# Designing a minibinder against a CheW-like domain

The target is a CheW-like domain-containing protein from Bacillota. Its binding site, formed mostly by strands, mixes hydrophobic side chains with charged groups and exposed backbone. A binder has to cover the greasy parts while compensating any polar groups it takes out of water. All structures and binding effects described here are computed predictions, not laboratory measurements.

Target sequence: MDYIGTTEEAKKQYIVVKIGSEQYGIDISYIDNIVRMQKITRVPTSQFYFKGVINLRGEVIPVMSIRRKMGLEDDVYTGASRIIILKFEQKDALGIVVDEVKEVINLGSDEIDKLSHSSREAKEMFINGIGKNGDELVSLFDINAIIDEHETI

The starting minibinder, 91 residues long: NLVKVDVEIEKEPNKVTIRLKSKKSGNIVIIVLHKINDKKIFLGLSLNGKSLEAILFSDLEIARKAFDKMFEEVLNLMLQGKDDEIPKYFQ

Structure prediction before any mutation:
């Protein structure tokens, strides 16, 4: 008996971004918008990875540095830099800075290796899988880990 | 003097990819229109693998018009041998 009856729910779709020398996948279901770099207004904060806020069509959106949160060298903005606006069910929008937005890819479950847990570096706390994009590997972000609810107000 | 430009168009149900290659410079420009779902359409432009534009639209018709305009503008620059102006034009 055969039960290959449907295309399973469409493969997961990711936007591939570049941060430093590495490529990362962001599940596109969390992405509301991709905007060019703009002036980020500094605000007082207890968290070192917050850059400030932007005003996007009248909405004030906090912007964080994913590089700082991952313990990497600070951002150096270029013409390729982008702010990705993340929006979750029941949560306010959050911008994250990336060095470049490369492409959209589709990954099936057979193209994703979930990370097995062992002692891990700080940046690996924000990654929950490795995607196979042709001959390249793409680290898949754990968006919930990035937007940790323990952040100080 | 117009430059010869190879144009390849690959059409898939939810994705159109245009690859332009200048016969003079060897530069390769890729333009992608990718319908992710009814409310998210990605438009991308790259030159030699480096992203120059990445836009997420909420309306397919608007995205398609932007895609068509982008293709027309890029092709025109490449035909004139002005590949080096593409980054400035979109950034």
């Amino acid at each position: 008996m055969d039960y290959i009856g449907t295309t399973e729910e469409a493969k997961k779709q990711y936007i591939v971004v570049k941060i430093g020398s590495e490529q990362y996948g962001i599940d596109i279901s969390y992405i509301d918008n991709i905007v060019r770099m703009q002036k980020i207004t500094r605000v007082p904060t207890s968290q070192f990875y917050f850059k400030g806020v932007i005003n996007l069509r009248g909405e004030v959106i906090p912007v964080m540095s994913i590089r700082r949160k991952m313990g990497l060298e600070d951002d150096v903005y270029t013409g390729a830099s982008r702010i990705i606006i993340l929006k979750f069910e029941q949560k306010d929008a959050l911008g994250i800075v990336v060095d470049e937005v490369k492409e959209v890819i589709n990954l099936g479950s057979d193209e994703i290796d979930k990370l097995s847990h062992s002692s891990r570096e700080a940046k690996e706390m924000f990654i929950n899988g490795i995607g196979k994009n042709g001959d390249e590997l793409v680290s898949l972000f754990d968006i919930n880990a990035i937007i940790d609810e323990h952040e100080t107000i | 003097n117009l430059v010869k430009v190879d144009v390849e168009i690959e059409k898939e149900p939810n994705k159109v990819t245009i690859r332009l290659k200048s016969k003079k410079s060897g530069n390769i420009v890729i333009i992608v229109l990718h319908k992710i779902n009814d409310k998210k359409i990605f438009l991308g432009l790259s030159l030699n693998g480096k992203s120059l534009e990445a836009i997420l639209f909420s309306d397919l018709e608007i995205a398609r018009k932007a895609f068509d305009k982008m293709f027309e503008e890029v092709l025109n620059l490449m035909l004139q041998g002005k590949d080096d102006e593409i980054p400035k034009y979109f950034q």

Each trial edits the incumbent, the best design so far, and is compared with it.

## I36Y and F42M

Binder Ile36, on strand 3, rests against target Gln13, Ile28 and Val104, while binder Phe42, on strand 4, covers target Val101, Glu103 and Val104. With tyrosine and methionine in their places, the design is predicted to bind far worse. No reliable complex emerges, and the two edits' effects cannot be separated.

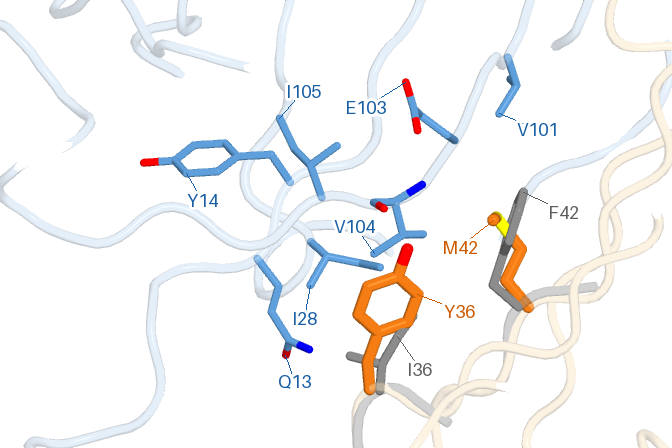
I36Y and F42M overlaid on the earlier design's pose, with old side chains gray, new ones orange, and target Gln13, Ile28, Val101, Glu103 and Val104 blue. Each close-up shows one of several predicted models, with close polar atoms joined by dashes; a bond that most other predictions lack is treated as absent in the text.

## A54L

Binder Ala54, on strand 5, touches target Val101. The leucine variant is predicted to bind far worse and cannot be placed with confidence. A branched side chain may crowd a spot suited to a methyl group.

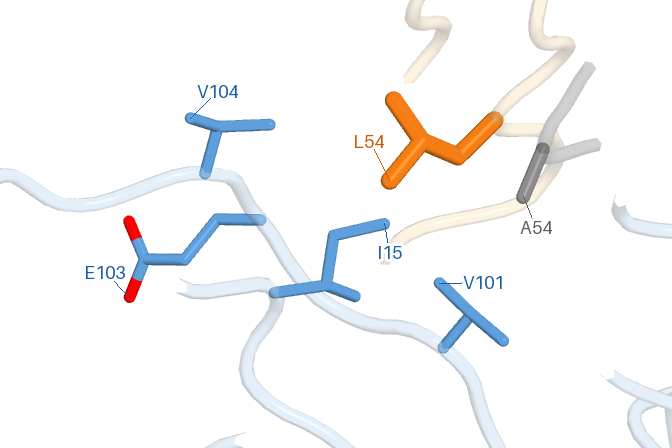
A54L with target Ile15, Val101, Glu103 and Val104.

## F42L

This edit replaces the binder ring lying over target Val101, Glu103 and Val104. Predicted binding is far worse, with no dependable pose. Leucine is still hydrophobic, so phenylalanine's reach or flat shape probably matters.

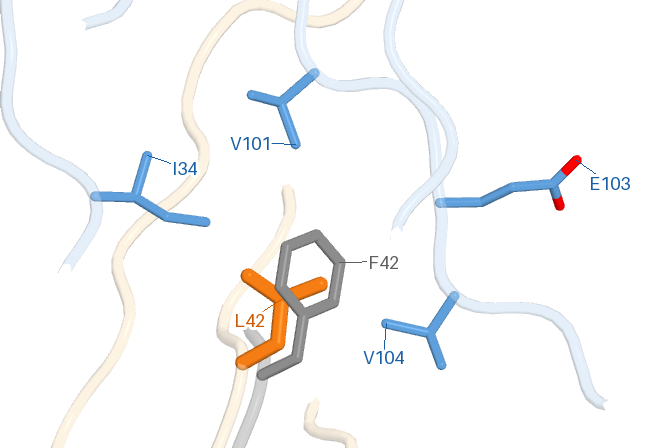
F42L with target Ile34, Val101, Glu103 and Val104.

## K65E and Q80E

Binder Lys65 and Gln80, both on helix 1, make no lasting target contact. Making both glutamate leaves predicted binding about the same, and the incumbent stays. Neither new side chain engages the target, which probably explains the indifference to charge.

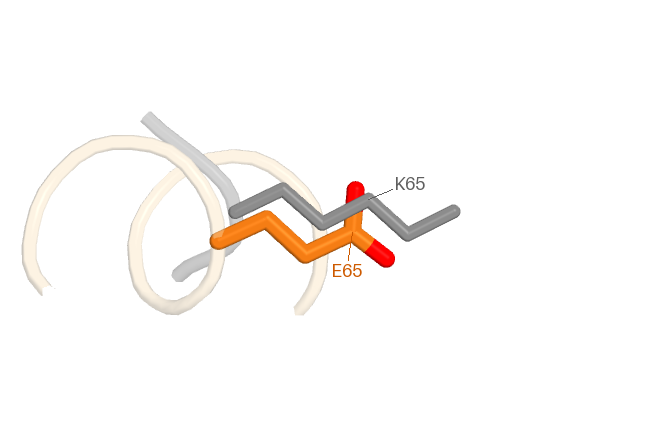
K65E, with no target residue near enough to draw.

## L52V

Binder Leu52, on strand 5, hydrogen-bonds through its backbone to target Arg82. With valine the design is predicted to bind better and becomes the incumbent. The same bond remains, so contacts do not explain the gain. Valine's preference for strands may steady this segment.

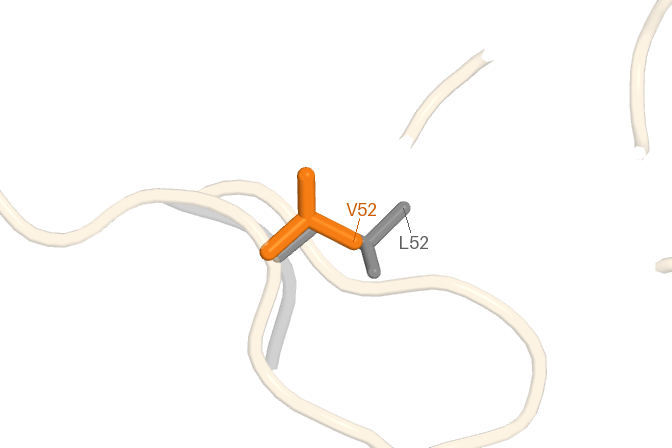
L52V, with no target residue within drawing range.

## I36E

Binder Ile36 sits on the patch formed by target Ile28 and Val104. Glutamate here is predicted to make binding far worse, and no trustworthy pose results. Burying a carboxylate against hydrocarbon is the likely cost.

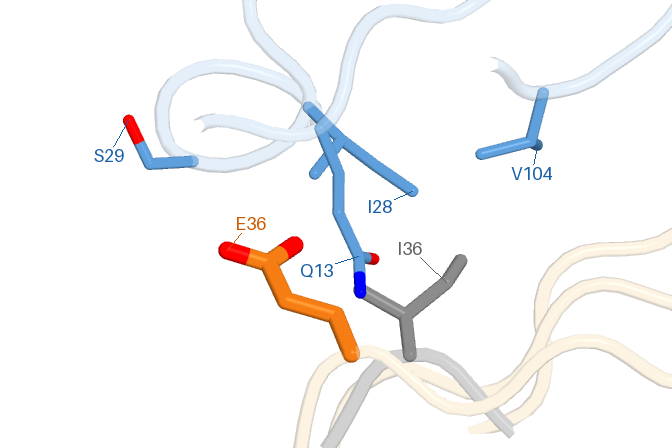
I36E with target Gln13, Ile28, Ser29 and Val104.

## H34N

Binder His34, on strand 3, leans on target Val104. The asparagine variant is predicted to bind about as well and is not kept. Asparagine reaches the same valine, suggesting that this contact does not need a ring.

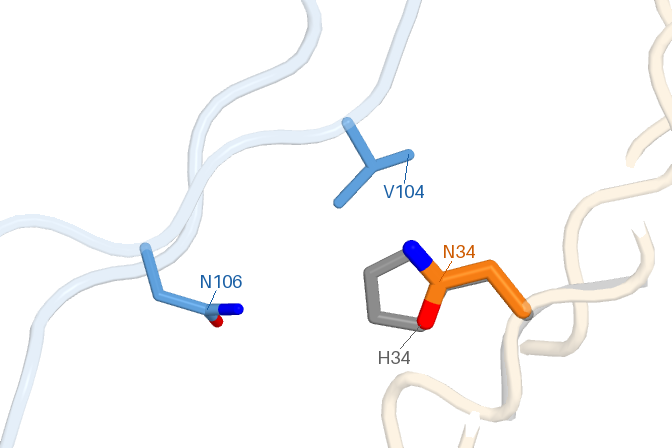
H34N with target Val104 and Asn106.

## S51V

Binder Ser51, on strand 5, lies against target Glu100, bonds to it through the backbone, and also hydrogen-bonds to the backbone of target Val101. With valine, the design is predicted to bind far worse, and its placement is uncertain. Losing the hydroxyl and adding bulk beside the target backbone could both contribute.

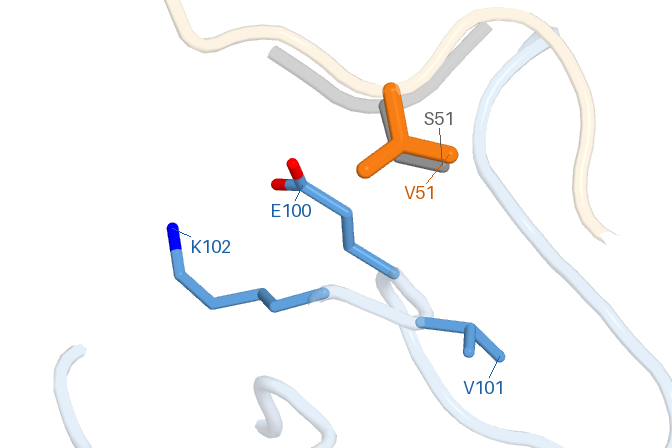
S51V with target Glu100, Val101 and Lys102.

## S58K and N76E

Neither binder Ser58, in a loop, nor Asn76, on helix 1, consistently touches the target. The double variant is predicted to bind better, and both edits carry forward. Lys58 forms a salt bridge with target Asp32, while Glu76 finds no steady partner. The bridge is a plausible cause, though neither edit is tested alone.

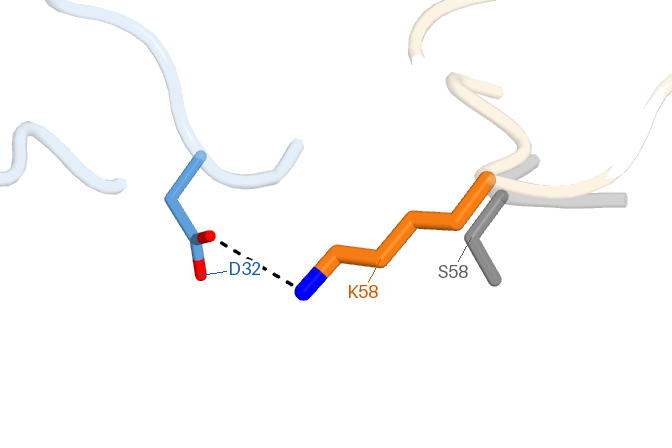
S58K with target Asp32.

## K35Y

Binder Lys35, on strand 3, has no stable partner on the target. Tyrosine gives a design predicted to bind better, which takes over as incumbent. The new side chain only grazes target Gln13, too little to explain the gain clearly.

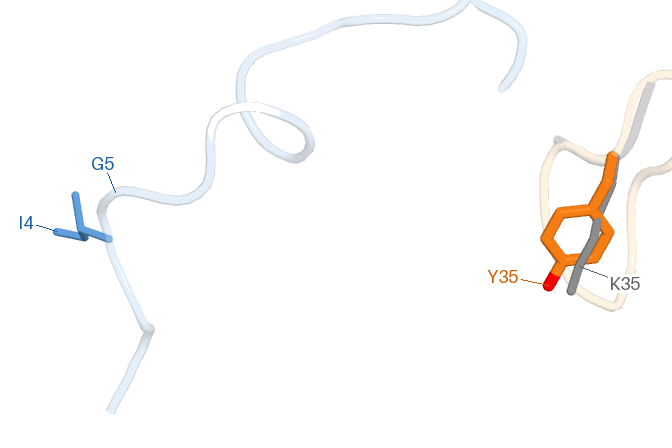
K35Y with target Ile4 and Gly5.

## A54Y

The methyl of binder Ala54, against target Val101, becomes an aromatic side chain. This variant is predicted to bind worse. Tyr54 reaches target Ile15, Ile34, Val101 and Glu103, binder Phe42 gains target Ile15, and binder Lys58 bonds to the backbone of target Asp32. However, binder Ile36, Phe42 and Leu56 lose their contacts with target Val104, Val101 and Ile34, respectively. The added bulk apparently displaces more useful packing.

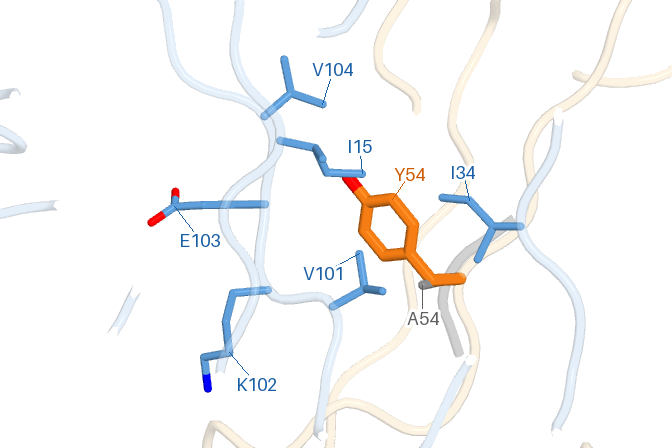
A54Y with target Ile15, Ile34 and Val101 through Val104.

## S51Y

Tyrosine replaces binder Ser51, the hydrogen-bond partner of target Glu100 and Val101. Binding is predicted to be far worse. Tyr51 contacts target Val101 and Lys102 and bonds to the latter's backbone, but serine's bonds disappear, as does the backbone bond from binder Gly49 to target Lys102. The ring probably disturbs the alignment of the strands.

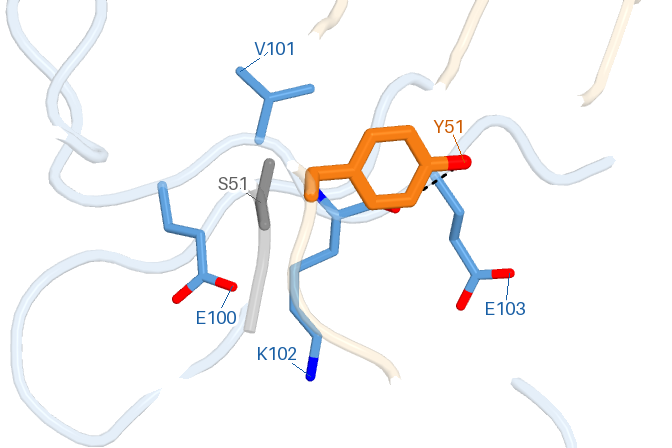
S51Y with target Glu100 through Glu103.

## L56M

Binder Leu56, on strand 5, nestles against target Ile34. The methionine version is predicted to bind worse. Met56 keeps that contact and adds target Ile28, but binder Ile36 loses target Val104. The longer, more flexible chain may unsettle neighbouring packing.

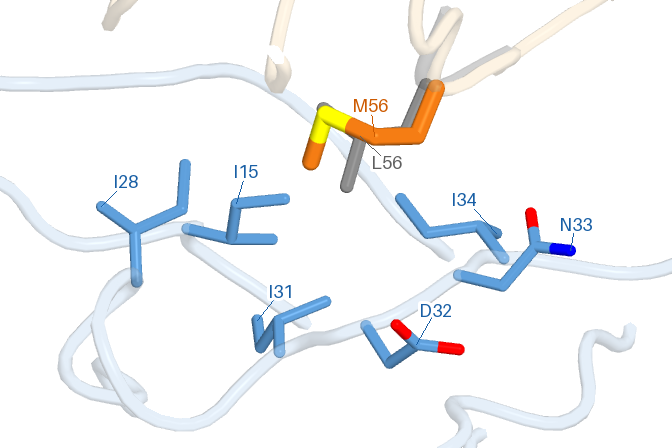
L56M with target Ile15, Ile28 and Ile31 through Ile34.

## I36L and G49P

In the incumbent, binder Ile36 contacts target Ile28 and Val104, and binder Gly49, in a loop, makes a backbone hydrogen bond to target Lys102. Together, leucine and proline yield a design predicted to bind far worse, without a credible pose. Proline lacks an amide hydrogen and restricts backbone shape, but this trial alone cannot assign blame.

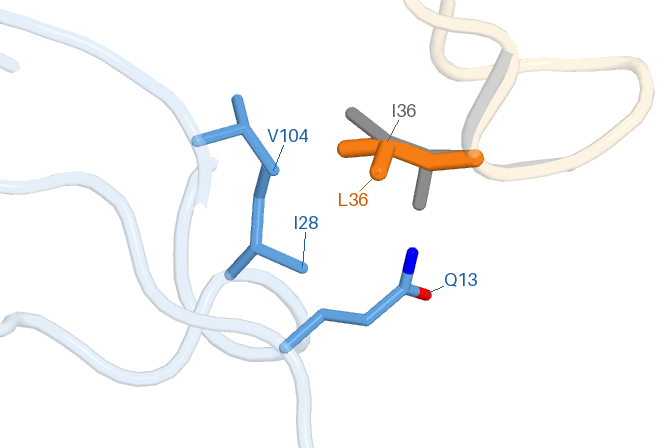
I36L overlaid on the earlier design's pose, with target Gln13, Ile28 and Val104.

## I36L

Here only binder Ile36, against target Ile28 and Val104, becomes leucine. Predicted binding is essentially unchanged, so the incumbent remains. Leu36 touches both residues and target Gln13, although binder Lys40 loses its bond to the backbone of target Ser29. This tolerance points to G49P, alone or in combination, as the problem in the preceding trial.

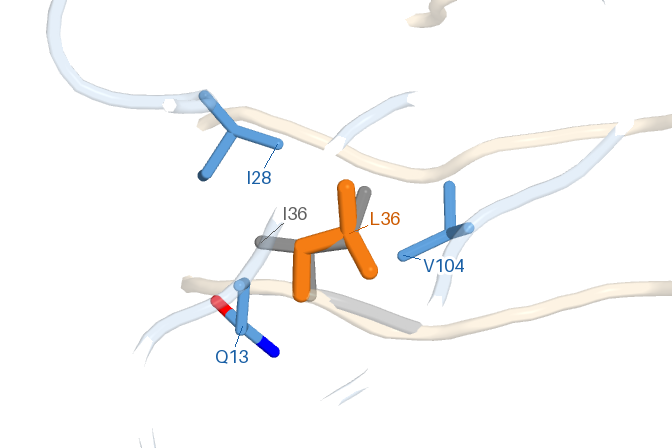
I36L with target Gln13, Ile28 and Val104.

## K58Y

Binder Lys58 forms the salt bridge with target Asp32. With tyrosine there, the design is predicted to bind worse. Tyr58 hydrogen-bonds to both the aspartate's side chain and its backbone, but neutral bonds seem a poor substitute for the charge pair.

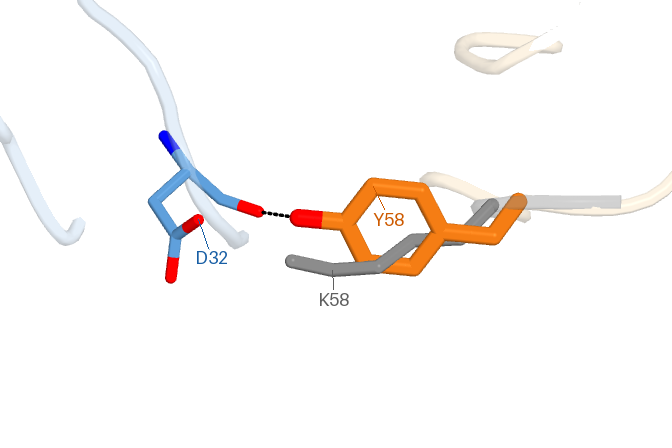
K58Y with target Asp32.

## S51N

Binder Ser51, bonded to target Glu100 and Val101, becomes a larger polar residue. The result is predicted to bind worse. Asn51 preserves serine's contacts and also presses against target Val101, so no missing bond explains the decline. The site may simply be too tight for an amide.

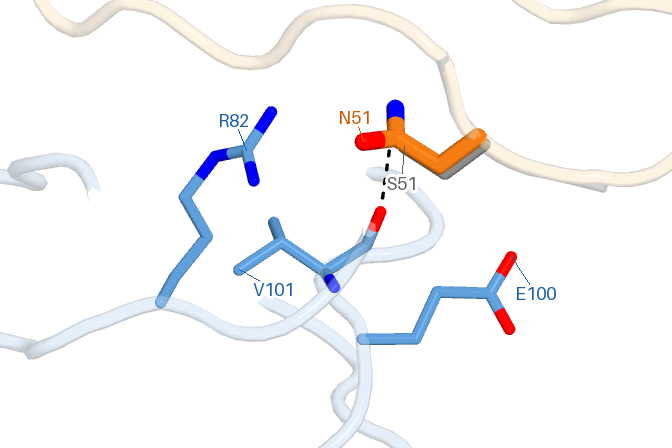
S51N with target Arg82, Glu100 and Val101.

## L79Q

Binder Leu79, on helix 1, makes no persistent target contact. The glutamine variant is predicted to bind better and becomes the incumbent. Gln79 does not engage the target either, so the contacts leave this unexplained. An effect on the binder's own fold is possible.

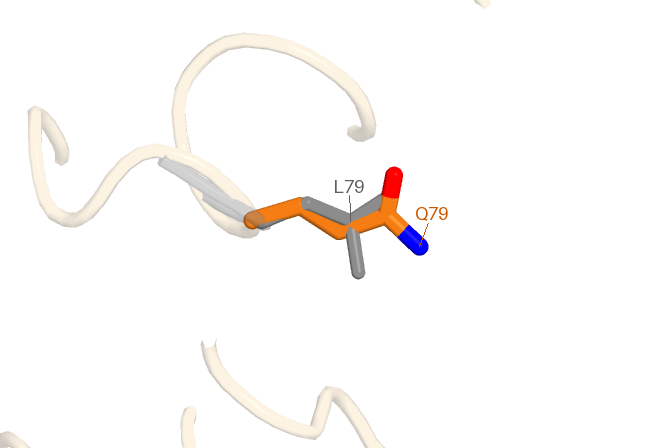
L79Q, with no target residue close enough to show.

## The best design

The best design carries K35Y, L52V, S58K, N76E and L79Q. It is predicted to bind far better than the start, with a confidently modelled interface.

Its sequence: NLVKVDVEIEKEPNKVTIRLKSKKSGNIVIIVLHYINDKKIFLGLSLNGKSVEAILFKDLEIARKAFDKMFEEVLELMQQGKDDEIPKYFQ

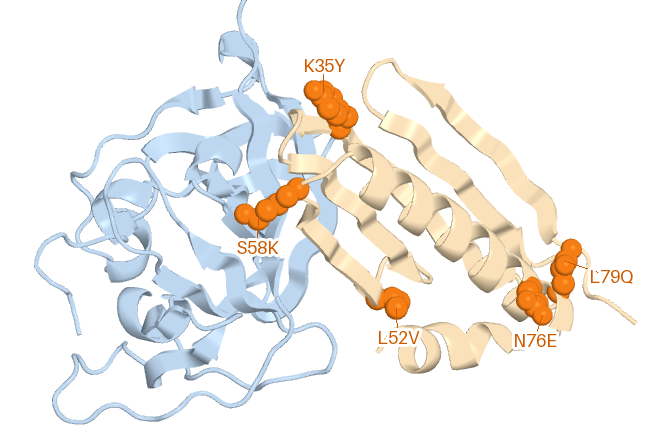
The final complex, with the target pale blue, the binder pale orange, and side chains that differ from the start as orange spheres.

## What this target wants

The predictions favor a closely fitted hydrophobic centre, with binder Ile36, Phe42, Ala54 and Leu56 covering target Ile28, Ile34, Val101 and Val104. In the binder, position 36 accepts isoleucine or leucine but not glutamate, 42 prefers phenylalanine to leucine, 54 does best as alanine, and 56 prefers leucine to methionine. Position 34 tolerates histidine or asparagine.

Alongside, binder Gly49, Ser51 and Val52 make backbone hydrogen bonds to target Lys102, Glu100 and Arg82, respectively. Small, polar serine is favored at 51, and valine over leucine at 52. Complementary charges border the site, pairing binder Lys58 with target Asp32, binder Lys50 with target Glu100, and binder Glu53 with target Arg36 and Arg82. Only the first pair is probed by edits, and the hydrogen bonds from binder Lys40 and Phe90 are likewise untested.

The predictions argue against bulk at 51 or 54, a buried acid at 36, and probably proline at 49. A side chain that touches more of the target can still lower predicted binding when its neighbours lose their fit.